An arginine on one of the target's helices, its positive charge ringed by acidic binder side chains, was the most distinctive residue of this site. The target was chemosensory protein 7 from Scleroderminae, and the binder was a helical minibinder of 67 residues. All structures and binding effects described here were computed, not measured.

Target sequence: MKSIIVIFTVFAIVFAQESTPEYYTGKWNDLNTHDIVDNARLFKKYKQCIMAETNTGCPQEVIELKKVLPEALETVCAKCSPVQVEKIRDTLKYVCEKRKTDFDDILKHIDPEGTHRPKFEEKFGNLGC

Starting binder sequence: SVDEDAIQDVIEEAMEKDDMLYALEFAKKQLKDHNASSSEIEKITKLVIGHFGLFNAEKIKKFFSDL

Predicted starting complex, target first:
Amino acid sequence: MKSIIVIFTVFAIVFAQESTPEYYTGKWNDLNTHDIVDNARLFKKYKQCIMAETNTGCPQEVIELKKVLPEALETVCAKCSPVQVEKIRDTLKYVCEKRKTDFDDILKHIDPEGTHRPKFEEKFGNLGC
Amino acid sequence: SVDEDAIQDVIEEAMEKDDMLYALEFAKKQLKDHNASSSEIEKITKLVIGHFGLFNAEKIKKFFSDL
């Protein structure tokens, strides 16, 4: 890592330019979301955690997801890498295909006014459900 | 073979208490007591990672690495 002086200089440049966005963590890229959705007990835990006010008993990646979700929704995934966008689309399509009622419940919770989904689909393509 | 529901019960209890080590020790003991195959060890490892989360995957894999 650079010296403290270099760190402050880079920090100031990044704020001034905003032309080189830093992506969200790549750790989610390795998540096998199909395996989670296929496991009813595991999926139930993930859904409950996404919709909960607290994080008690929740998987760590859900806790981290909930931290970034408001920004990702507001910015139409501006800080999502192309790989992350495809993971999101693939996962949403799979939940919609396999667990439609749960998909609707989750969407109603995270997008209660229904304004974020149309923007995401306009930018990245229809989910087909 | 190992009882996945029993392991998941202990995992959920451990998560409520913020005590991942308790769940890892229980799962390892189950795998040892049942002489679990490499395939079953992998399956249970993935199950544990799914519950605690991928961000814990390296620590969980390391814990099971001596099986």
């Amino acid at each position: 890592m650079k010296s403290i002086i270099v760190i402050f200089t880079v920090f100031a440049i990044v704020f001034a330019q905003e032309s080189t966005p830093e992506y969200y963590t790549g750790k989610w890229n390795d998540l096998n979301t199909h395996d989670i959705v296929d496991n009813a007990r595991l999926f139930k835990k993930y859904k409950q955690c996404i919709m909960a006010e607290t994080n008690t008993g929740c998987p760590q990646e859900v806790i981290e997801l909930k931290k970034v979700l408001p920004e990702a929704l507001e910015t139409v995934c501006a800080k999502c890498s192309p790989v992350q966008v495809e993971k999101i689309r693939d996962t949403l399509k799979y939940v919609c295909e396999k667990r439609k009622t749960d998909f609707d419940d989750i969407l109603k919770h995270i997008d209660p006014e229904g304004t974020h989904r149309p923007k995401f689909e306009e930018k990245f393509g229809n989910l087909g459900c | 073979s190992v009882d996945e529901d029993a392991i998941q019960d202990v995992i959920e209890e451990a998560m409520e208490k913020d005590d991942m080590l308790y769940a890892l020790e229980f799962a390892k003991k189950q795998l040892k007591d049942h002489n679990a195959s490499s395939s079953e060890i992998e399956k249970i490892t993935k199950l544990v990672i799914g519950h605690f989360g991928l961000f814990n995957a390296e620590k969980i894999k390391k814990f099971f690495s001596d099986l």

In the starting model, that arginine, Arg41, formed salt bridges with Asp5, Asp9 and Glu12 on the binder's first helix, where Gln8 also lay against it and Met15 rested on the target's Gly57–Cys58–Pro59 loop. Binder residues 50 to 55 covered a neighboring surface that included the target's Leu31, Leu42 and Glu61. Each round made substitutions in the running best, initially this starting design.

At a first pass, Gln8Phe seemed neutral for predicted binding. The glutamine had touched only target Arg41, whereas the ring also reached Asn39 and Leu42. The wider contact brought no clear benefit, and the starting design was retained.

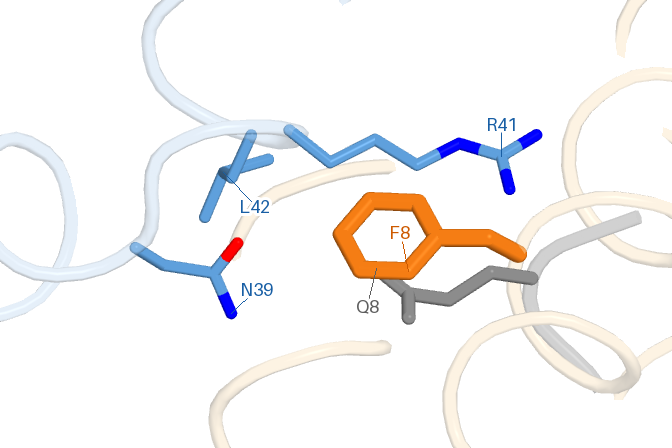
Gln8Phe beside target Asn39, Arg41 and Leu42, with the old side chain gray, the new one orange and target residues blue. Throughout, dashed lines are the polar contacts of just the one model drawn; a bond that most other predictions lack is treated as absent in the text.

The computed binding call for Leu54Pro was a loss. The leucine had nestled against target Asp30 and Leu31 while its backbone hydrogen-bonded to Glu61, and the variant could not be placed reliably. Proline lacks an amide hydrogen and strains helices, so it may have disturbed both backbone and packing.

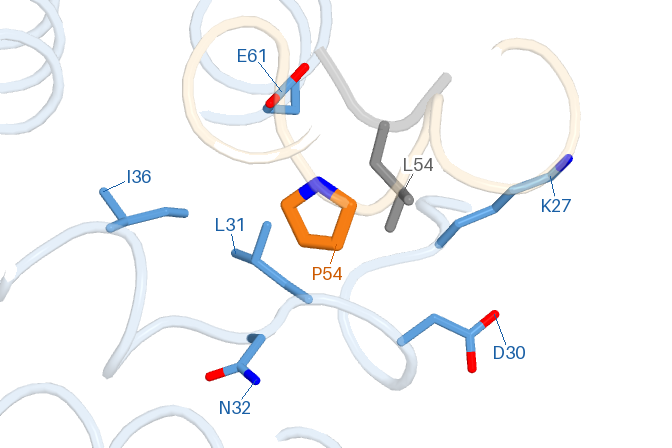
Leu54Pro near target Asp30, Leu31 and Glu61.

Applied to the running best, Asp5Glu+Glu12Tyr disfavored binding in the model. Both original residues had paired with target Arg41, and the variant's position on the target was uncertain. Glutamate preserved a negative charge while tyrosine removed one, making position 12 the likelier culprit, though this round could not separate them.

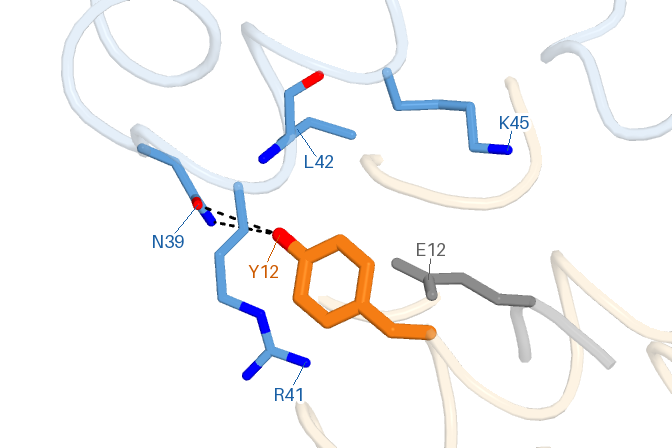
Glu12Tyr near target Arg41 and Lys45.

The Asp9Val+Phe55Asp variant was predicted to be a weaker binder than the running best. Asp9 had bridged to target Arg41, and Phe55 had lain against Lys27, Trp28, Gln60, Glu61 and Glu64. No dependable arrangement emerged. Losing the salt bridge, or swapping a ring for an acid beside the target's glutamates, could each have been responsible.

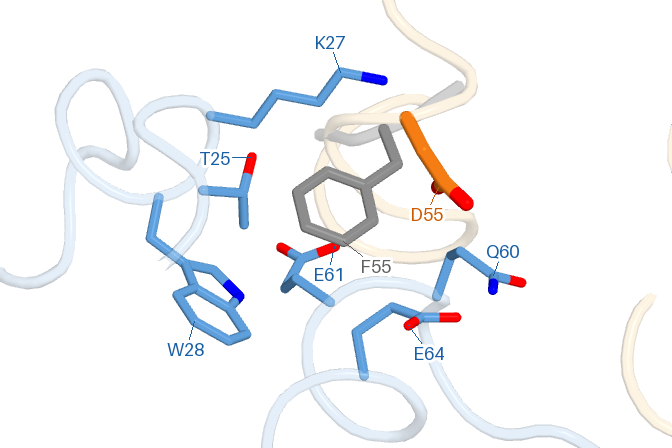
Phe55Asp, overlaid on the earlier pose, near target Trp28, Glu61 and Glu64.

Modelled binding after Gln8Met remained comparable. Methionine leaned on target Arg41 much as glutamine had, and binder Leu54 picked up a contact with target Glu61. Glutamine's polar tip was apparently dispensable, but the substitution was not carried forward.

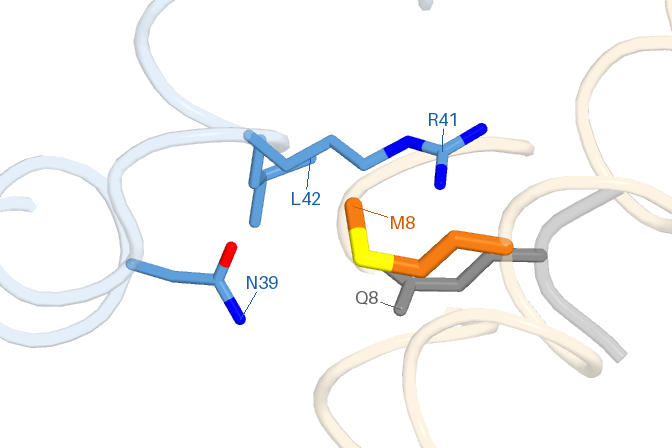
Gln8Met beside target Asn39, Arg41 and Leu42.

Glu12Arg seemed to hurt predicted binding. It replaced a salt-bridge partner of target Arg41 with a like charge, and the model settled on no trustworthy complex. Repulsion was plausible, although simply losing the acid might have been enough.

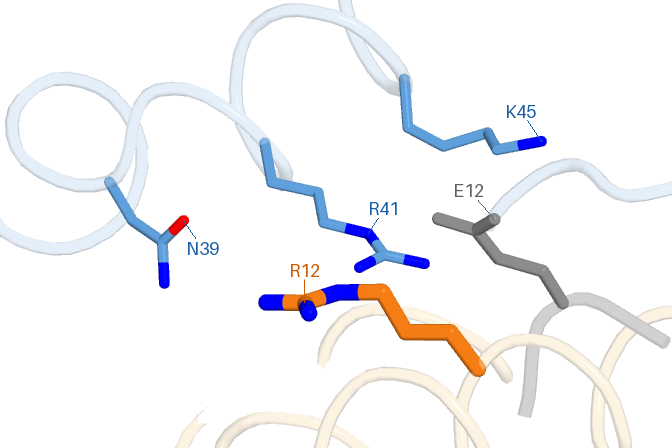
Glu12Arg, overlaid on the earlier pose, near target Arg41 and Lys45.

For Glu12Ala, the computed call was a loss. Alanine could neither pair with target Arg41 nor repel it, yet the binder's placement again became uncertain. That pointed to the missing carboxylate as a cost in itself.

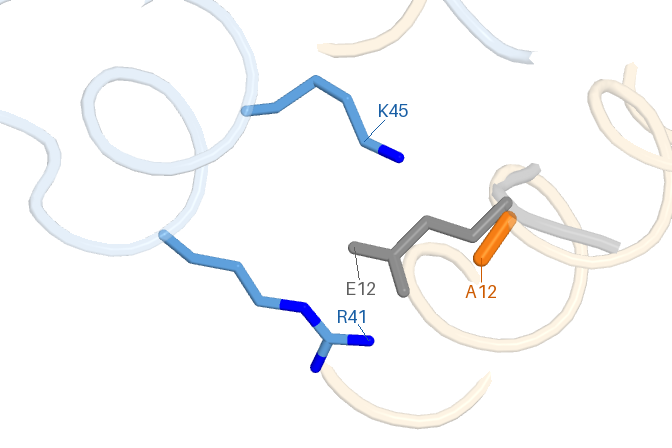
Glu12Ala, overlaid on the earlier pose, near target Arg41 and Lys45.

Introduced into the running best, Asp5Ile was neutral for modelled binding. The salt bridge to target Arg41 gave way to a glancing contact, while binder Glu16 paired with target Lys45 and binder Leu54 met target Glu61. Those contacts may have compensated, or Asp5 may have mattered less than Glu12. The running best was unchanged.

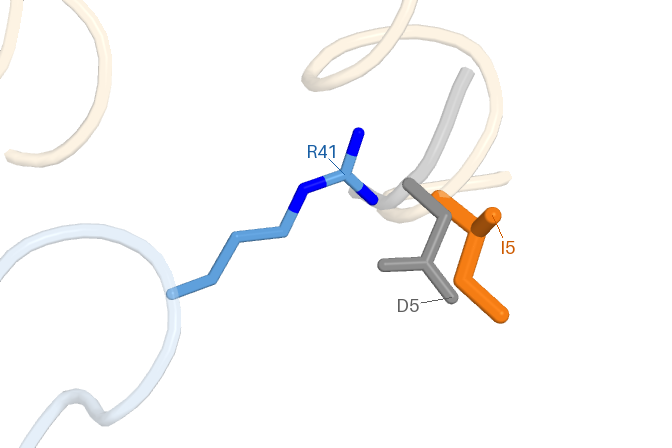
Asp5Ile beside target Arg41.

The Glu12Ile variant came out as the weaker binder in the prediction. With the bridge to target Arg41 removed, it had no well-defined placement. Hydrophobic bulk served no better than alanine, and every replacement tried here had lacked the negative charge, suggesting that charge was what counted.

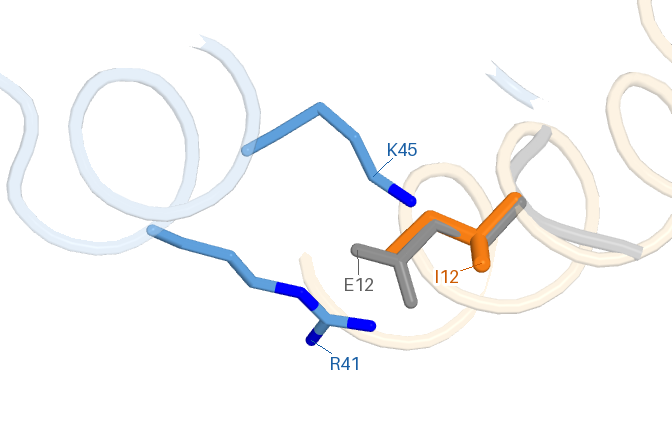
Glu12Ile, overlaid on the earlier pose, near target Arg41 and Lys45.

After Gly50Ala+His51Leu, predicted binding improved. Ala50 kept glycine's backbone hydrogen bond to target Tyr46 and added contact with Leu42, which Leu51 touched as histidine had. Binder Leu47 also reached Leu42, Glu4 hydrogen-bonded to target Asn39, and Asp5 gained a backbone hydrogen bond with Arg41. In exchange, binder Phe52 lost its backbone bond to target Gln60, and Phe55 drew away from Lys27 and Gln60.

A more hydrophobic surface around the target's Leu42 was a plausible explanation, and alanine also favors helices more than glycine does. Neither substitution could be credited alone, and both entered the running best.

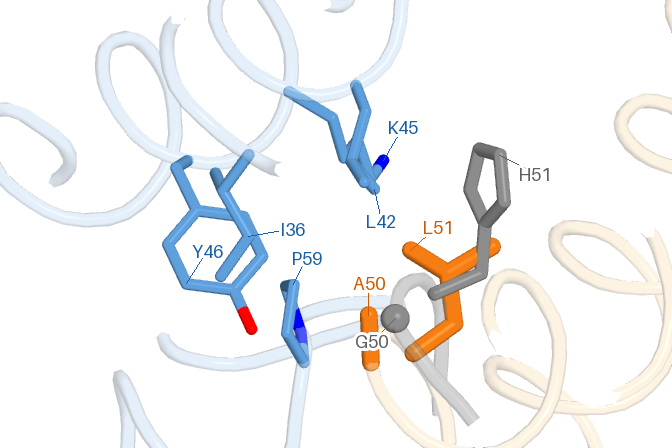
Gly50Ala+His51Leu near target Leu42, Tyr46 and Pro59.

Ile49Val seemed to help predicted binding, and it too was carried forward. Neither side chain made steady contact with the target, so the contacts did not explain the gain. A change in the binder's internal packing was one possibility.

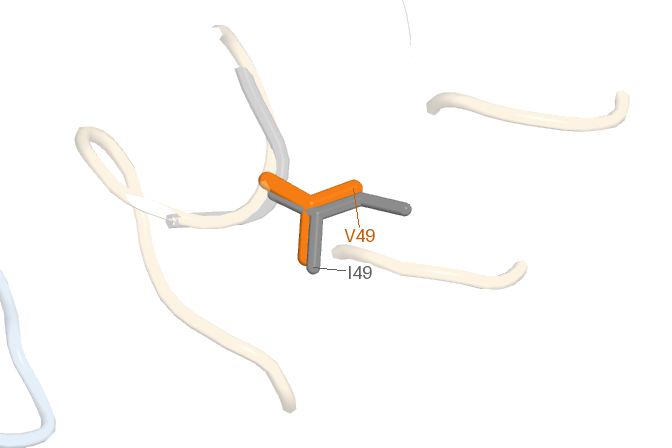
Ile49Val, with no target residue close enough to be drawn.

The computed call for Asp9Gly+Leu54Asp was a large loss. Asp9 had paired with target Arg41, while Leu54 by now lay against Lys27, Asp30, Leu31 and Glu61. The variant could not be positioned with confidence. Glycine removed a charge and may have loosened the helix, and aspartate put an acid near the target's own acids, but their shares of the damage were unknown.

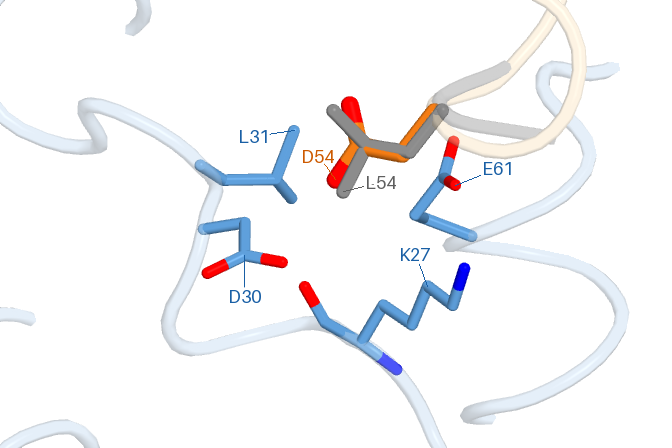
Leu54Asp, overlaid on the earlier pose, near target Asp30, Leu31 and Glu61.

Applied to the running best, Met15Ile strongly disfavored binding in the model. Methionine had stretched along target Gly57, Cys58 and Pro59, whereas isoleucine reached only Gly57. Both are hydrophobic, so the loop probably required methionine's length and flexibility.

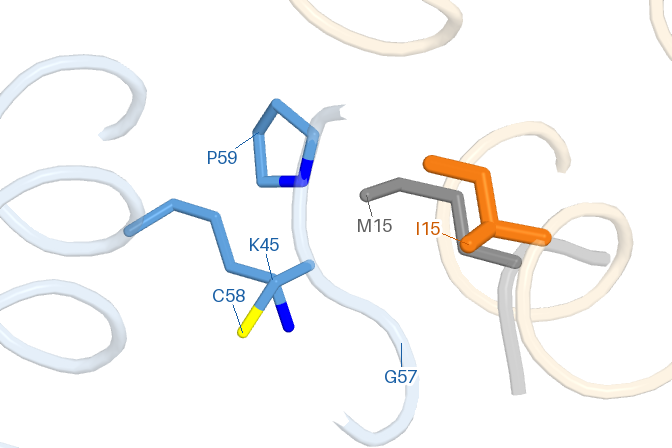
Met15Ile beside target Gly57, Cys58 and Pro59.

The Leu51Asp variant was predicted to be much the weaker binder. Leucine had sat against target Leu42, and with aspartate no reliable complex was obtained. Burying a carboxylate against a hydrocarbon strips away its water without supplying a partner, which likely outweighed any attraction to nearby basic residues.

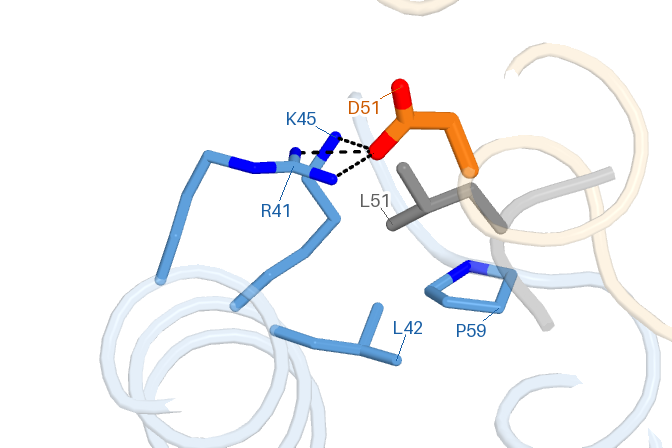
Leu51Asp near target Arg41, Leu42, Lys45 and Pro59.

Modelled binding after Gln8Phe, now made in a binder carrying Val49, Ala50 and Leu51, improved greatly, and this variant became the running best. The ring added target Leu42 to glutamine's contact with Arg41, and binder Glu12 gained a salt bridge to target Lys45. The same substitution had been neutral in the first round. Perhaps the ring paid off only once the binder's other residues around Leu42 had become more hydrophobic, a reminder that a substitution's value can depend on its background.

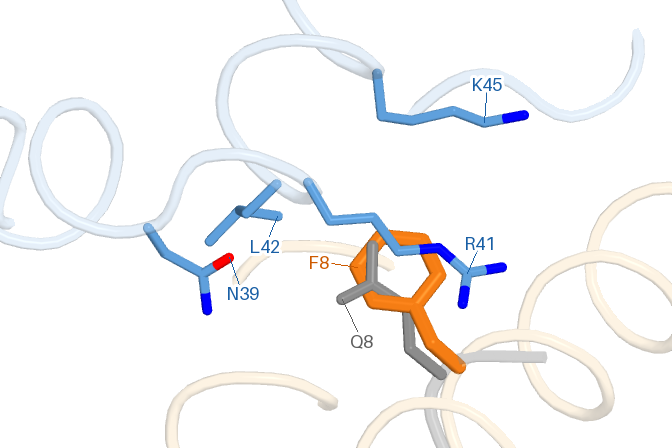
Gln8Phe among target Asn39, Arg41, Leu42 and Lys45.

Phe8Leu seemed to hurt predicted binding badly. Leucine still touched target Arg41 but missed Leu42, as binder Leu47 now did too. The salt bridges from binder Glu12 to target Lys45 and from binder Lys46 to target Asp35 also disappeared. Hydrophobicity alone appeared insufficient, and the broad ring may have helped seat both helices.

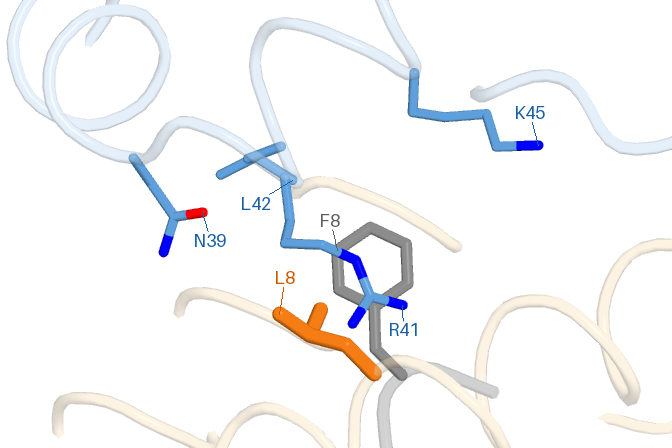
Phe8Leu among target Asn39, Arg41, Leu42 and Lys45.

For Phe8Met+Met15Leu, the computed call was a loss. Met8 kept contact with target Arg41 but not Leu42, and Leu15 reached only Gly57 of the loop. The bridges to target Lys45 and Asp35 were lost, although binder Leu51 gained contact with target Pro59 and a backbone hydrogen bond to Gln60. Each substitution echoed an earlier loss of reach, but their effects could not be separated.

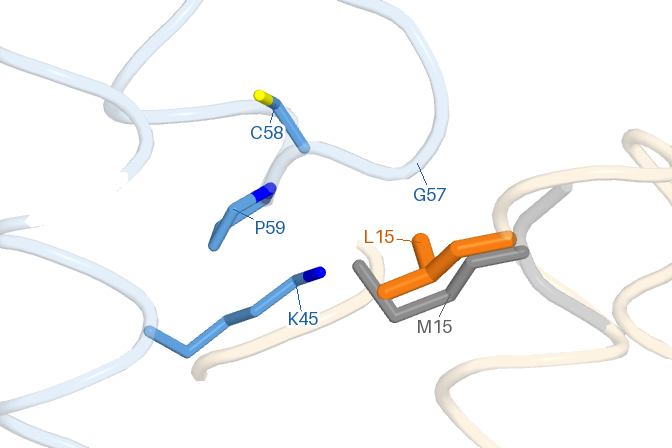
Met15Leu near target Lys45, Gly57, Cys58 and Pro59.

The best design overall was therefore Gln8Phe+Ile49Val+Gly50Ala+His51Leu, predicted to bind far better than the start, with a confidently modelled interface.

Final binder sequence: SVDEDAIFDVIEEAMEKDDMLYALEFAKKQLKDHNASSSEIEKITKLVVALFGLFNAEKIKKFFSDL

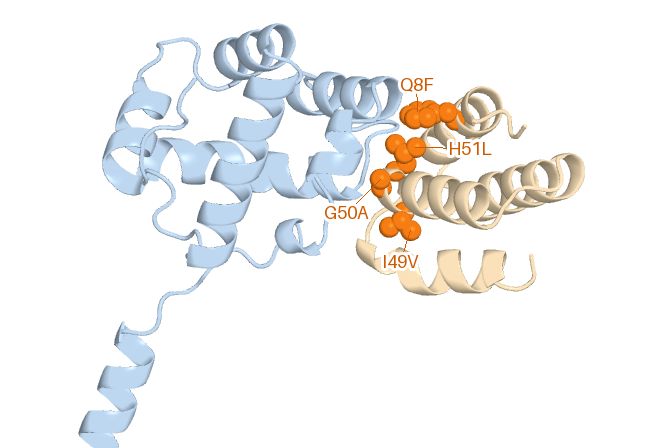
The final complex, with the target pale blue, the binder pale orange and side chains differing from the start as orange spheres.

The predictions favored a binder that met the target's Arg41 and Lys45 with acid and covered its Leu42 with hydrophobic side chains. Glu12 was the best-supported acid. Asp5 was replaceable in the starting design, and Asp9 was never changed alone. Around Leu42, the preferred combination was aromatic Phe8, small Ala50 and aliphatic Leu51, with Val49 helping for unexplained reasons. The target's Gly57–Pro59 loop favored a long, flexible Met15, and Leu54 was best retained against target Leu31 and Glu61. The changes to avoid were removing the charge at 12, putting shorter branched side chains at 15, exchanging the ring at 8 for leucine, and placing an acid at 51 or proline at 54. Acids at 54 and 55 were also suspect, though they were tried only alongside other substitutions.